The target was a BON domain-containing protein from Chloroflexota. Its site was a stretch of β-strands with aliphatic and aromatic side chains, bordered by an acidic loop and by arginines.

Target sequence: MQYNREGLYHLITRALKRNTFTAAEDIEVVVLGEDILLLGSVSDADLIPEAVATVEAVAPFLHVYSQLRVRDERDQSVRA

Starting nanobody (VHH): EVQLVESGGGLVQAGGSLRLSCVASGITLGENLNAWYRQPPGNERDWVATINSEGKAYADSVKGRFTVSRDNAKNTLYLQMNSLEPEDTATYYCWDNQYDIWGQGTLVTVSS

Here is the predicted structure of the unmutated complex.
């Protein structure tokens, strides 16, 4: 399988959806070569390193940069 | 002493253009990952565009209208904004990945 920008995007997105901890989180992925930017928000601060590790496990050459934010705790309790 | 300073914001009519600048000091932008974000009034900060040595990426809402670039000799990141719309009204921030640092922002107001 060739790993171009589109292929990496799909592999990374699939990895995040298969991880039960990150699957429901609002994570957007931007791929520029081997640099991966994670955007959006998560319900718990511990999910940031979980998401980063999930993406890093896709391939050892990836450089992952998180810009994820943690949603307000009141917001975390409200949304279905 | 590491600093990013945005400039070039202002009031512009819908359909107009602006060019934003982000001058870096204390760091070298070079081969880093740099980005523009924007924060509309009363809303969360949204991603706009990213540039590295491999290329450029844009949010869907700005594709074809905005262009990110940088001039490494001047240590400056640029955002060319064309065909501006009122929904582009926001404070625009630049970002550098090496130090995870943000500028203070420059306000863009697009009137109809």
């Amino acid at each position: 399988m060739q790993y171009n920008r589109e292929g990496l995007y799909h592999l990374i997105t699939r990895a995040l959806k298969r991880n039960t901890f990150t699957a429901a989180e609002d994570i957007e992925v931007v791929v520029l070569g081997e640099d991966i930017l994670l955007l959006g928000s998560v319900s718990d601060a511990d999910l940031i390193p979980e998401a980063v590790a999930t993406v890093e496990a896709v391939a050892p050459f990836l450089h992952v940069y998180s810009q994820l934010r943690v949603r307000d705790e009141r917001d975390q309790s409200v949304r279905a | 002493e590491v600093q990013l300073v945005e400039s070039g914001g202002g009031l512009v009519q819908a359909g107009g253009s602006l060019r934003l600048s982000c001058v870096a000091s204390g760091i070298t932008l070079g081969e880093n990952l740099n980005a523009w974000y924007r924060q509309p009034p009363g809303n969360e900060r949204d991603w706009v565009a990213t540039i590295n040595s491999e290329g450029k990426a844009y949010a869907d809402s700005v594709k074809g209208r905005f262009t990110v670039s940088r001039d490494n000799a001047k240590n400056t990141l640029y955002l060319q904004m064309n065909s501006l719309e009122p929904e582009d009204t926001a404070t625009y921030y630049c970002w550098d990945n090496q130090y995870d640092i943000w500028g203070q922002g420059t306000l863009v107001t697009v009137s109809s």

All structures, and all judgments about binding, came from computation and not from experiment. Residues are numbered sequentially along each chain, not by an antibody scheme.

In the starting model, the binder's CDR2 lay against the target loop from L32 to D35, while CDR1 and CDR3 together covered target L37, Y65 and Q67. In the framework, W47 rested on target V30 and L39, and E44 formed a salt bridge with target R69. Each variant was made from, and compared with, the incumbent, the best binder up to that point.

N52D changed a CDR2 asparagine that lay against target L32 and hydrogen-bonded to its backbone and to target D35. The variant came out far behind in the prediction and had no reliable pose. Trading an amide donor for a negative charge beside D35 may have been too costly in this background.

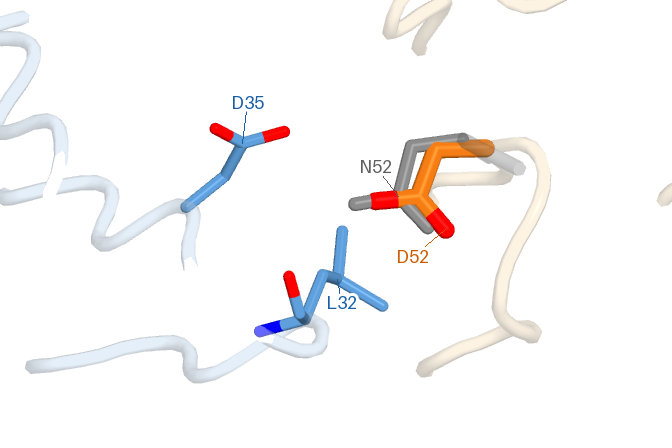
N52D with target L32 and D35, showing the old side chain in gray, the new one in orange and target residues in blue. The close-ups each come from a single predicted structure, whose polar contacts are dashed; the text goes by what most predictions agree on, which may be fewer bonds.

N52Y put an aromatic ring in place of the same asparagine, the partner of target L32 and D35. Predicted affinity was much lower. No dependable complex emerged, perhaps because tyrosine was too large to sit so close to the loop.

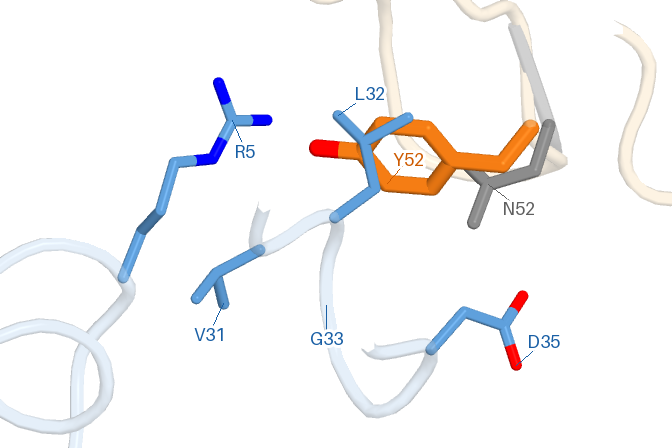
N52Y laid onto the incumbent's pose, with target R5, L32, G33 and D35.

T50A shortened a CDR2 threonine that rested on target L32. This variant came out ahead in the prediction and became the incumbent. A50 only grazed target L32 and L37, so added contact at this position did not explain the gain; a smaller residue may have let its neighbours settle better.

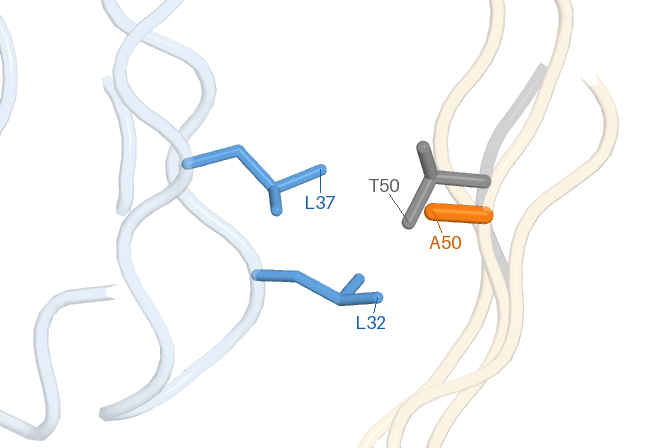
T50A with target L32 and L37.

A50Y+G55I+A57Q+D100G enlarged three small CDR2 residues around target L32, of which only A57 touched it firmly, and removed a CDR3 aspartate that brushed target Q67. Predicted affinity was far lower, and the binder could not be placed with confidence. Crowding around L32 was a plausible cause, though no mutation was isolated.

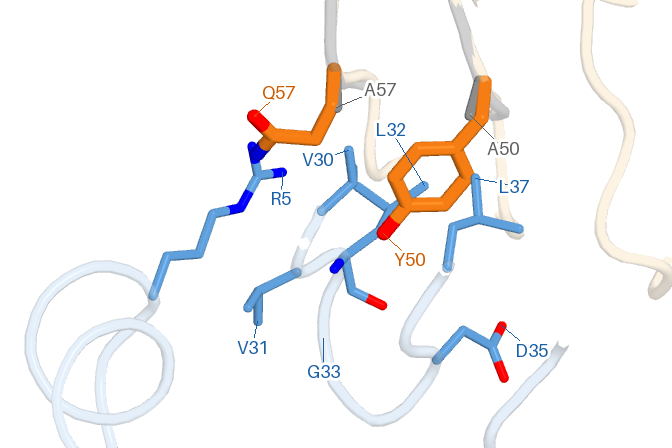
A50Y and A57Q laid onto the incumbent's pose, with target R5, V30, L32 and L37.

N52D, now alongside A50, again replaced the amide bonded to target L32 and D35. The prediction was about level with the incumbent, which was retained. D52 hydrogen-bonded to the backbone of target G33, E34 and D35, and binder S53 bonded to E34, but the nearby charge of D35 and lost contacts with target Y65 and Q67 may have offset this. Tolerance of aspartate evidently depended on binder position 50.

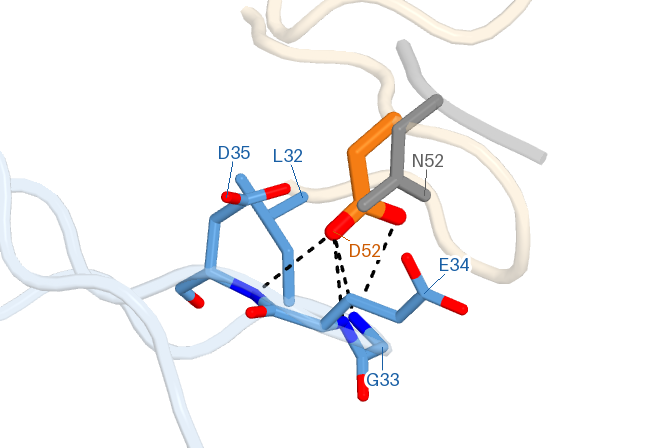
N52D with target L32, G33, E34 and D35.

L33A+A50L+N52Y trimmed the CDR1 leucine lying on target D35, L37 and Y65, enlarged the alanine near target L32 and replaced the loop-bonding asparagine. It fell far behind in the prediction, with no credible pose. Lost hydrophobic cover and extra CDR2 bulk could both have contributed.

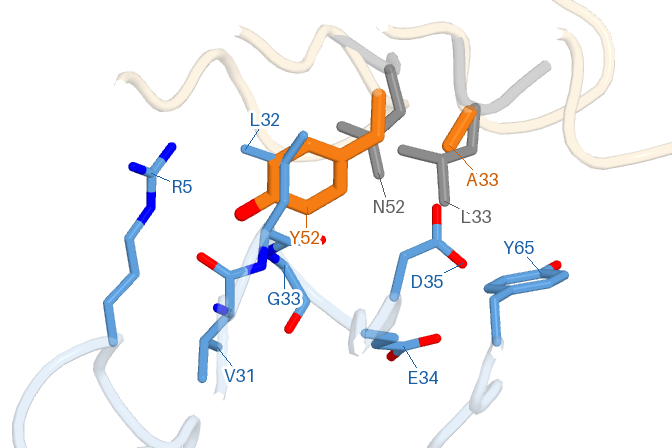
N52Y and L33A laid onto the incumbent's pose, with target L32, D35 and Y65.

G55T added a side chain where a CDR2 glycine skimmed target R5 and L32. Predicted affinity was essentially unchanged, and the mutation was not kept. Binder T55, L33 and A50 gained contact with target L32, while binder N52, E54 and W102 each gave up some packing, suggesting an even exchange.

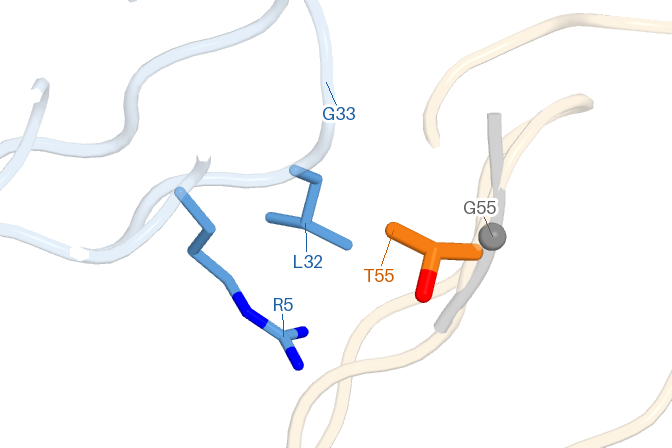
G55T with target R5, L32 and G33.

A50N+N52Y+K56Y+W95Q altered the alanine and asparagine by target L32, a lysine whose backbone bonded to target R5, and a CDR3 tryptophan spanning target L37, Y65 and Q67. The prediction put it far behind and gave no trustworthy pose. Tyrosine at 52 was again a suspect, although the other mutations could not be cleared.

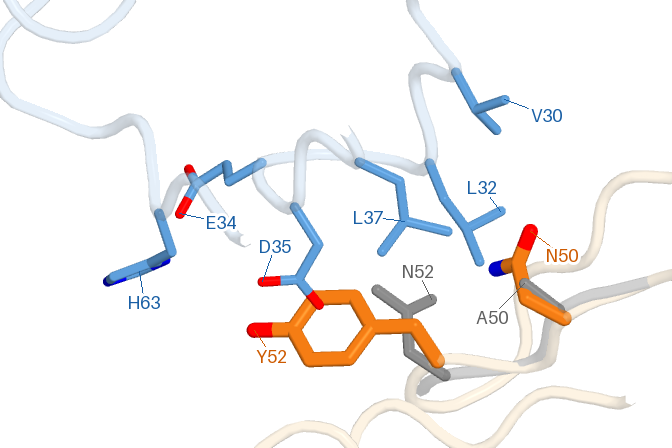
N52Y and A50N laid onto the incumbent's pose, with target L32, E34, D35 and L37.

G55E+K56R+N97L changed the glycine near target L32, the lysine bonded to target R5, and a CDR3 asparagine hydrogen-bonded to target Y65. Predicted affinity was lower. E55 formed a salt bridge with R5 and bonded to the target G33 backbone, but positions 56 and 97 lost their hydrogen bonds and binder L33 left Y65. Those losses may have outweighed the new charge pair.

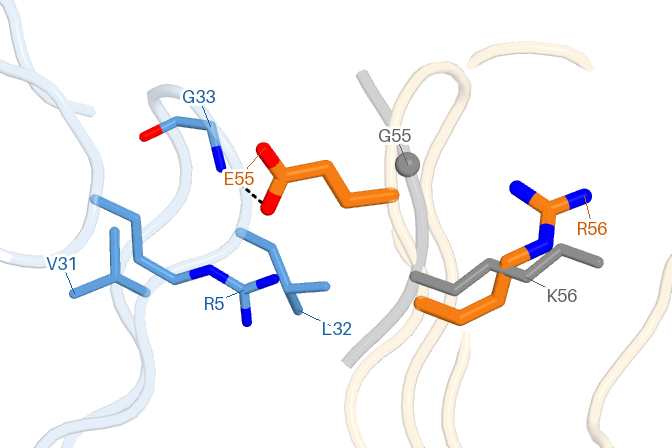
G55E and K56R with target R5, L32 and G33.

N52M exchanged the amide that bonded to target L32 and D35 for a flexible, nonpolar side chain. The variant came out far behind in the prediction. The binder adopted a different pose, with M52 on target L39, suggesting that hydrogen bonds from position 52 had helped to orient it.

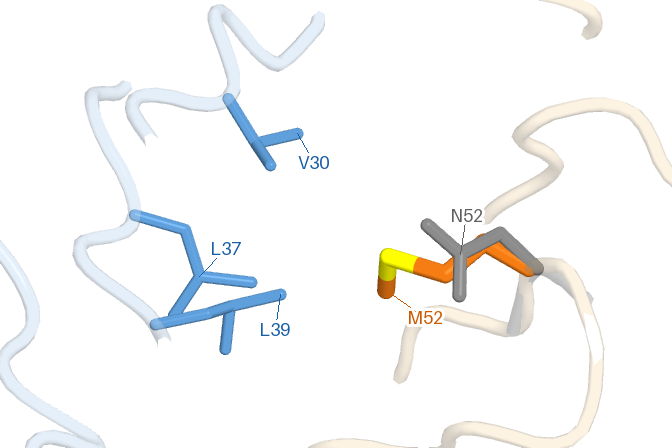
N52M with target V30, L37 and L39, the old binder laid onto the new pose.

N52D+G55T+W95M changed the asparagine and glycine at the target loop, together with the tryptophan on target L37, Y65 and Q67. Predicted affinity was higher, and all three mutations were carried forward. D52 bonded to the backbone of target G33, E34 and D35, and T55 touched target R5 and L32 while also bonding to G33. M95 made only faint contact with Q67, and binder Q98 replaced N97 as the hydrogen-bond partner of Y65. Since N52D and G55T had each been neutral on this incumbent, the gain presumably arose from their pairing, from W95M, or from both.

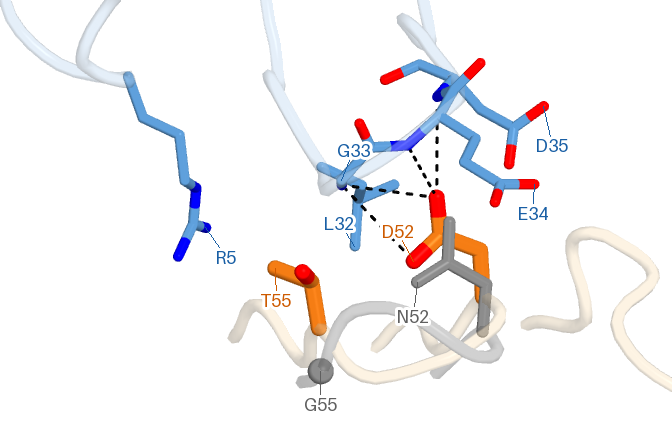
N52D and G55T with target R5, L32, G33, E34 and D35.

Q98R replaced the CDR3 glutamine now bonded to target Y65. The variant tied with the incumbent in the prediction and was not adopted. R98 scarcely reached Y65, so that hydrogen bond was probably dispensable, or was balanced by new packing of binder L33 and E54 on the target loop.

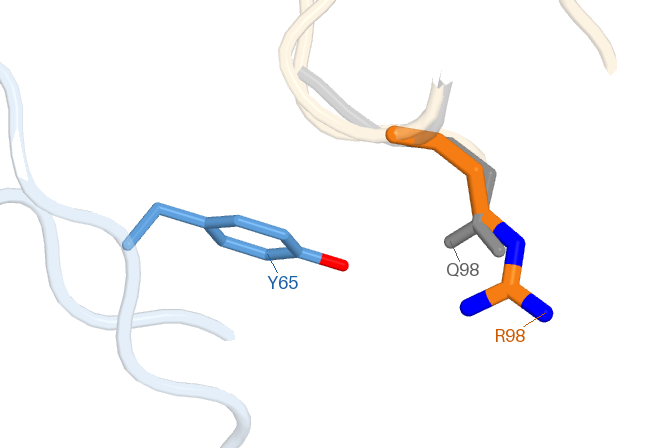
Q98R with target Y65.

N97R placed arginine one position earlier, where asparagine lay against target Y65. Predicted affinity was much lower, and no convincing pose was found. Position 97 seemed less able than 98 to accommodate a long, charged side chain.

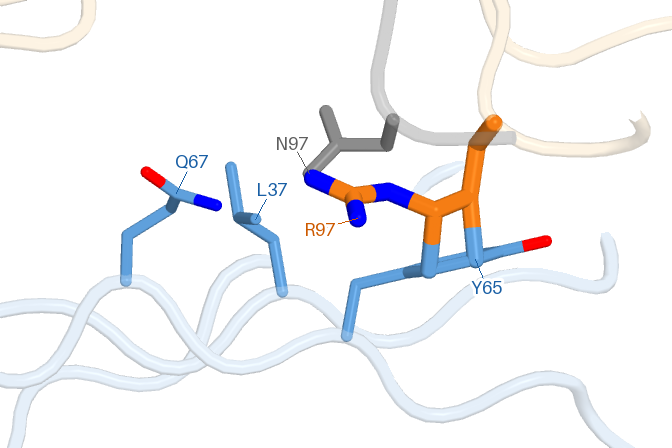
N97R with target L37, Y65 and Q67.

D52E added a methylene to the aspartate that held the backbone of target G33, E34 and D35. This left the variant far behind in the prediction. The pose changed, bringing E52 near the like charge of target E28. The loop apparently required a carboxylate at the shorter reach of aspartate.

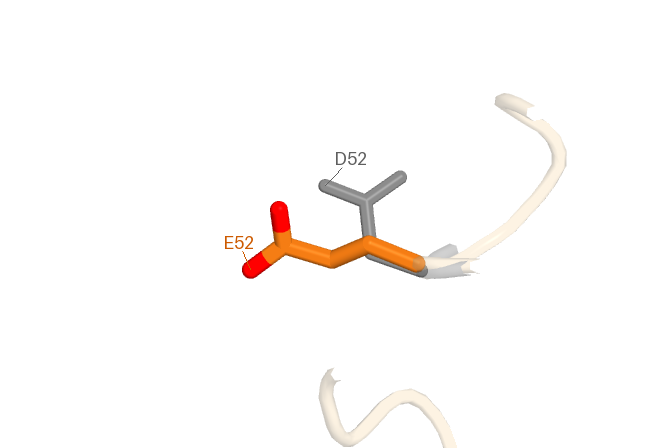
D52E, with the old binder laid onto the new pose.

K56T+N97H+Q98R+D100N replaced a lysine by then only loosely touching target R5 and L32, the asparagine and glutamine on target Y65, and the aspartate near target Q67. It came out ahead in the prediction and took over as incumbent. H97 lay against both target L37 and Y65, and the T56 backbone bonded to R5. A compact ring plausibly suited that hydrophobic patch, but only Q98R had been tested alone, so the credit could not be assigned.

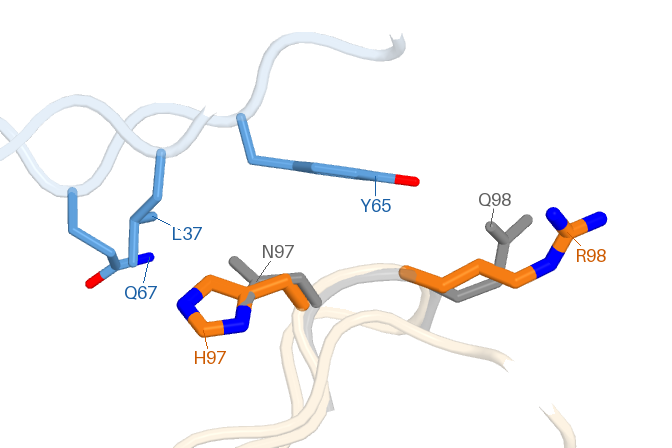
N97H and Q98R with target L37, Y65 and Q67.

L33N+S53N+T55Q put amides in place of the leucine covering target L32, D35, L37 and Y65, the serine bonded to target E34, and the threonine bonded to target G33. Predicted affinity was far lower, with no well-defined complex. A polar residue facing the target's leucines was one likely liability, and disturbed loop hydrogen bonds another.

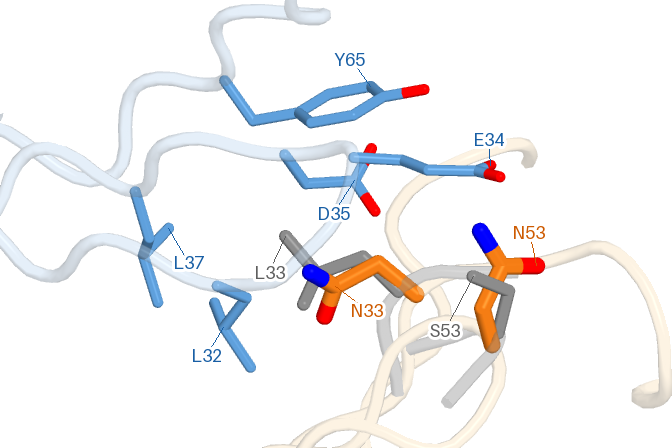
L33N and S53N laid onto the incumbent's pose, with target L32, E34, D35, L37 and Y65.

T56S+A57E+R98L changed the threonine bonded to target R5, the alanine on target L32 and the arginine at the edge of target Y65. The variant finished far behind in the prediction. E57 formed a salt bridge with R5, but S56 lacked the backbone bond, binder D52 lost its hold on target D35, and binder H97 shifted from target L37 toward Q67. The larger residue at 57 may have displaced its neighbours.

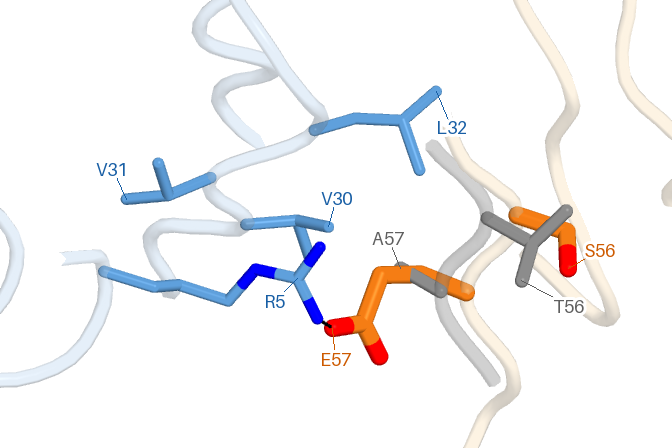
A57E and T56S with target R5, V30, V31 and L32.

The best design overall was T50A+N52D+G55T+K56T+W95M+N97H+Q98R+D100N. Its interface was confidently modelled, and its predicted affinity was far higher than that of the starting nanobody.

Final sequence: EVQLVESGGGLVQAGGSLRLSCVASGITLGENLNAWYRQPPGNERDWVAAIDSETTAYADSVKGRFTVSRDNAKNTLYLQMNSLEPEDTATYYCMDHRYNIWGQGTLVTVSS

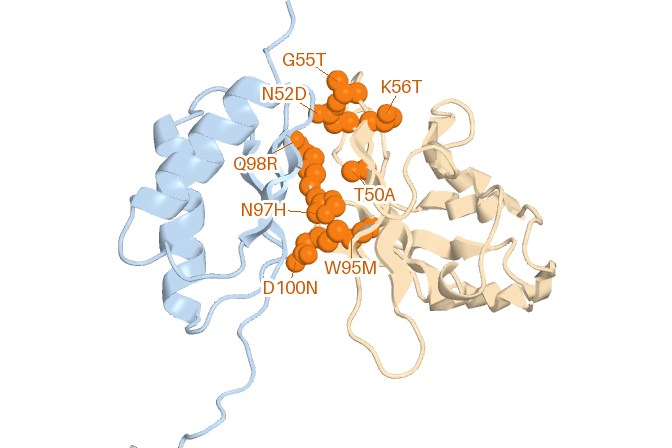
The final complex, with the target in pale blue, the binder in pale orange and side chains that differ from the start as orange spheres.

Against this target, the predictions favored a binder that hydrogen-bonded to the backbone of the acidic loop and covered the adjacent hydrophobic strands. At the loop, this meant a short polar residue at binder position 52 (asparagine, or aspartate once position 50 was alanine), supported by S53 and T55, with small residues at 50 and 57 against target L32. On the strands, the preferred design placed binder L33 and H97 over target L37 and Y65. Framework W47 on target V30 and L39, and E44 paired with target R69, were present in both the starting and final models but were never varied. Position 98 accepted glutamine or arginine, and tryptophan was not required at 95.

The predictions disfavored longer or aromatic side chains at binder position 52 and arginine at 97. Combinations that enlarged 50 or 57, or removed the leucine at 33, also fared poorly, and neither variant that added a salt bridge to target R5 had higher predicted affinity.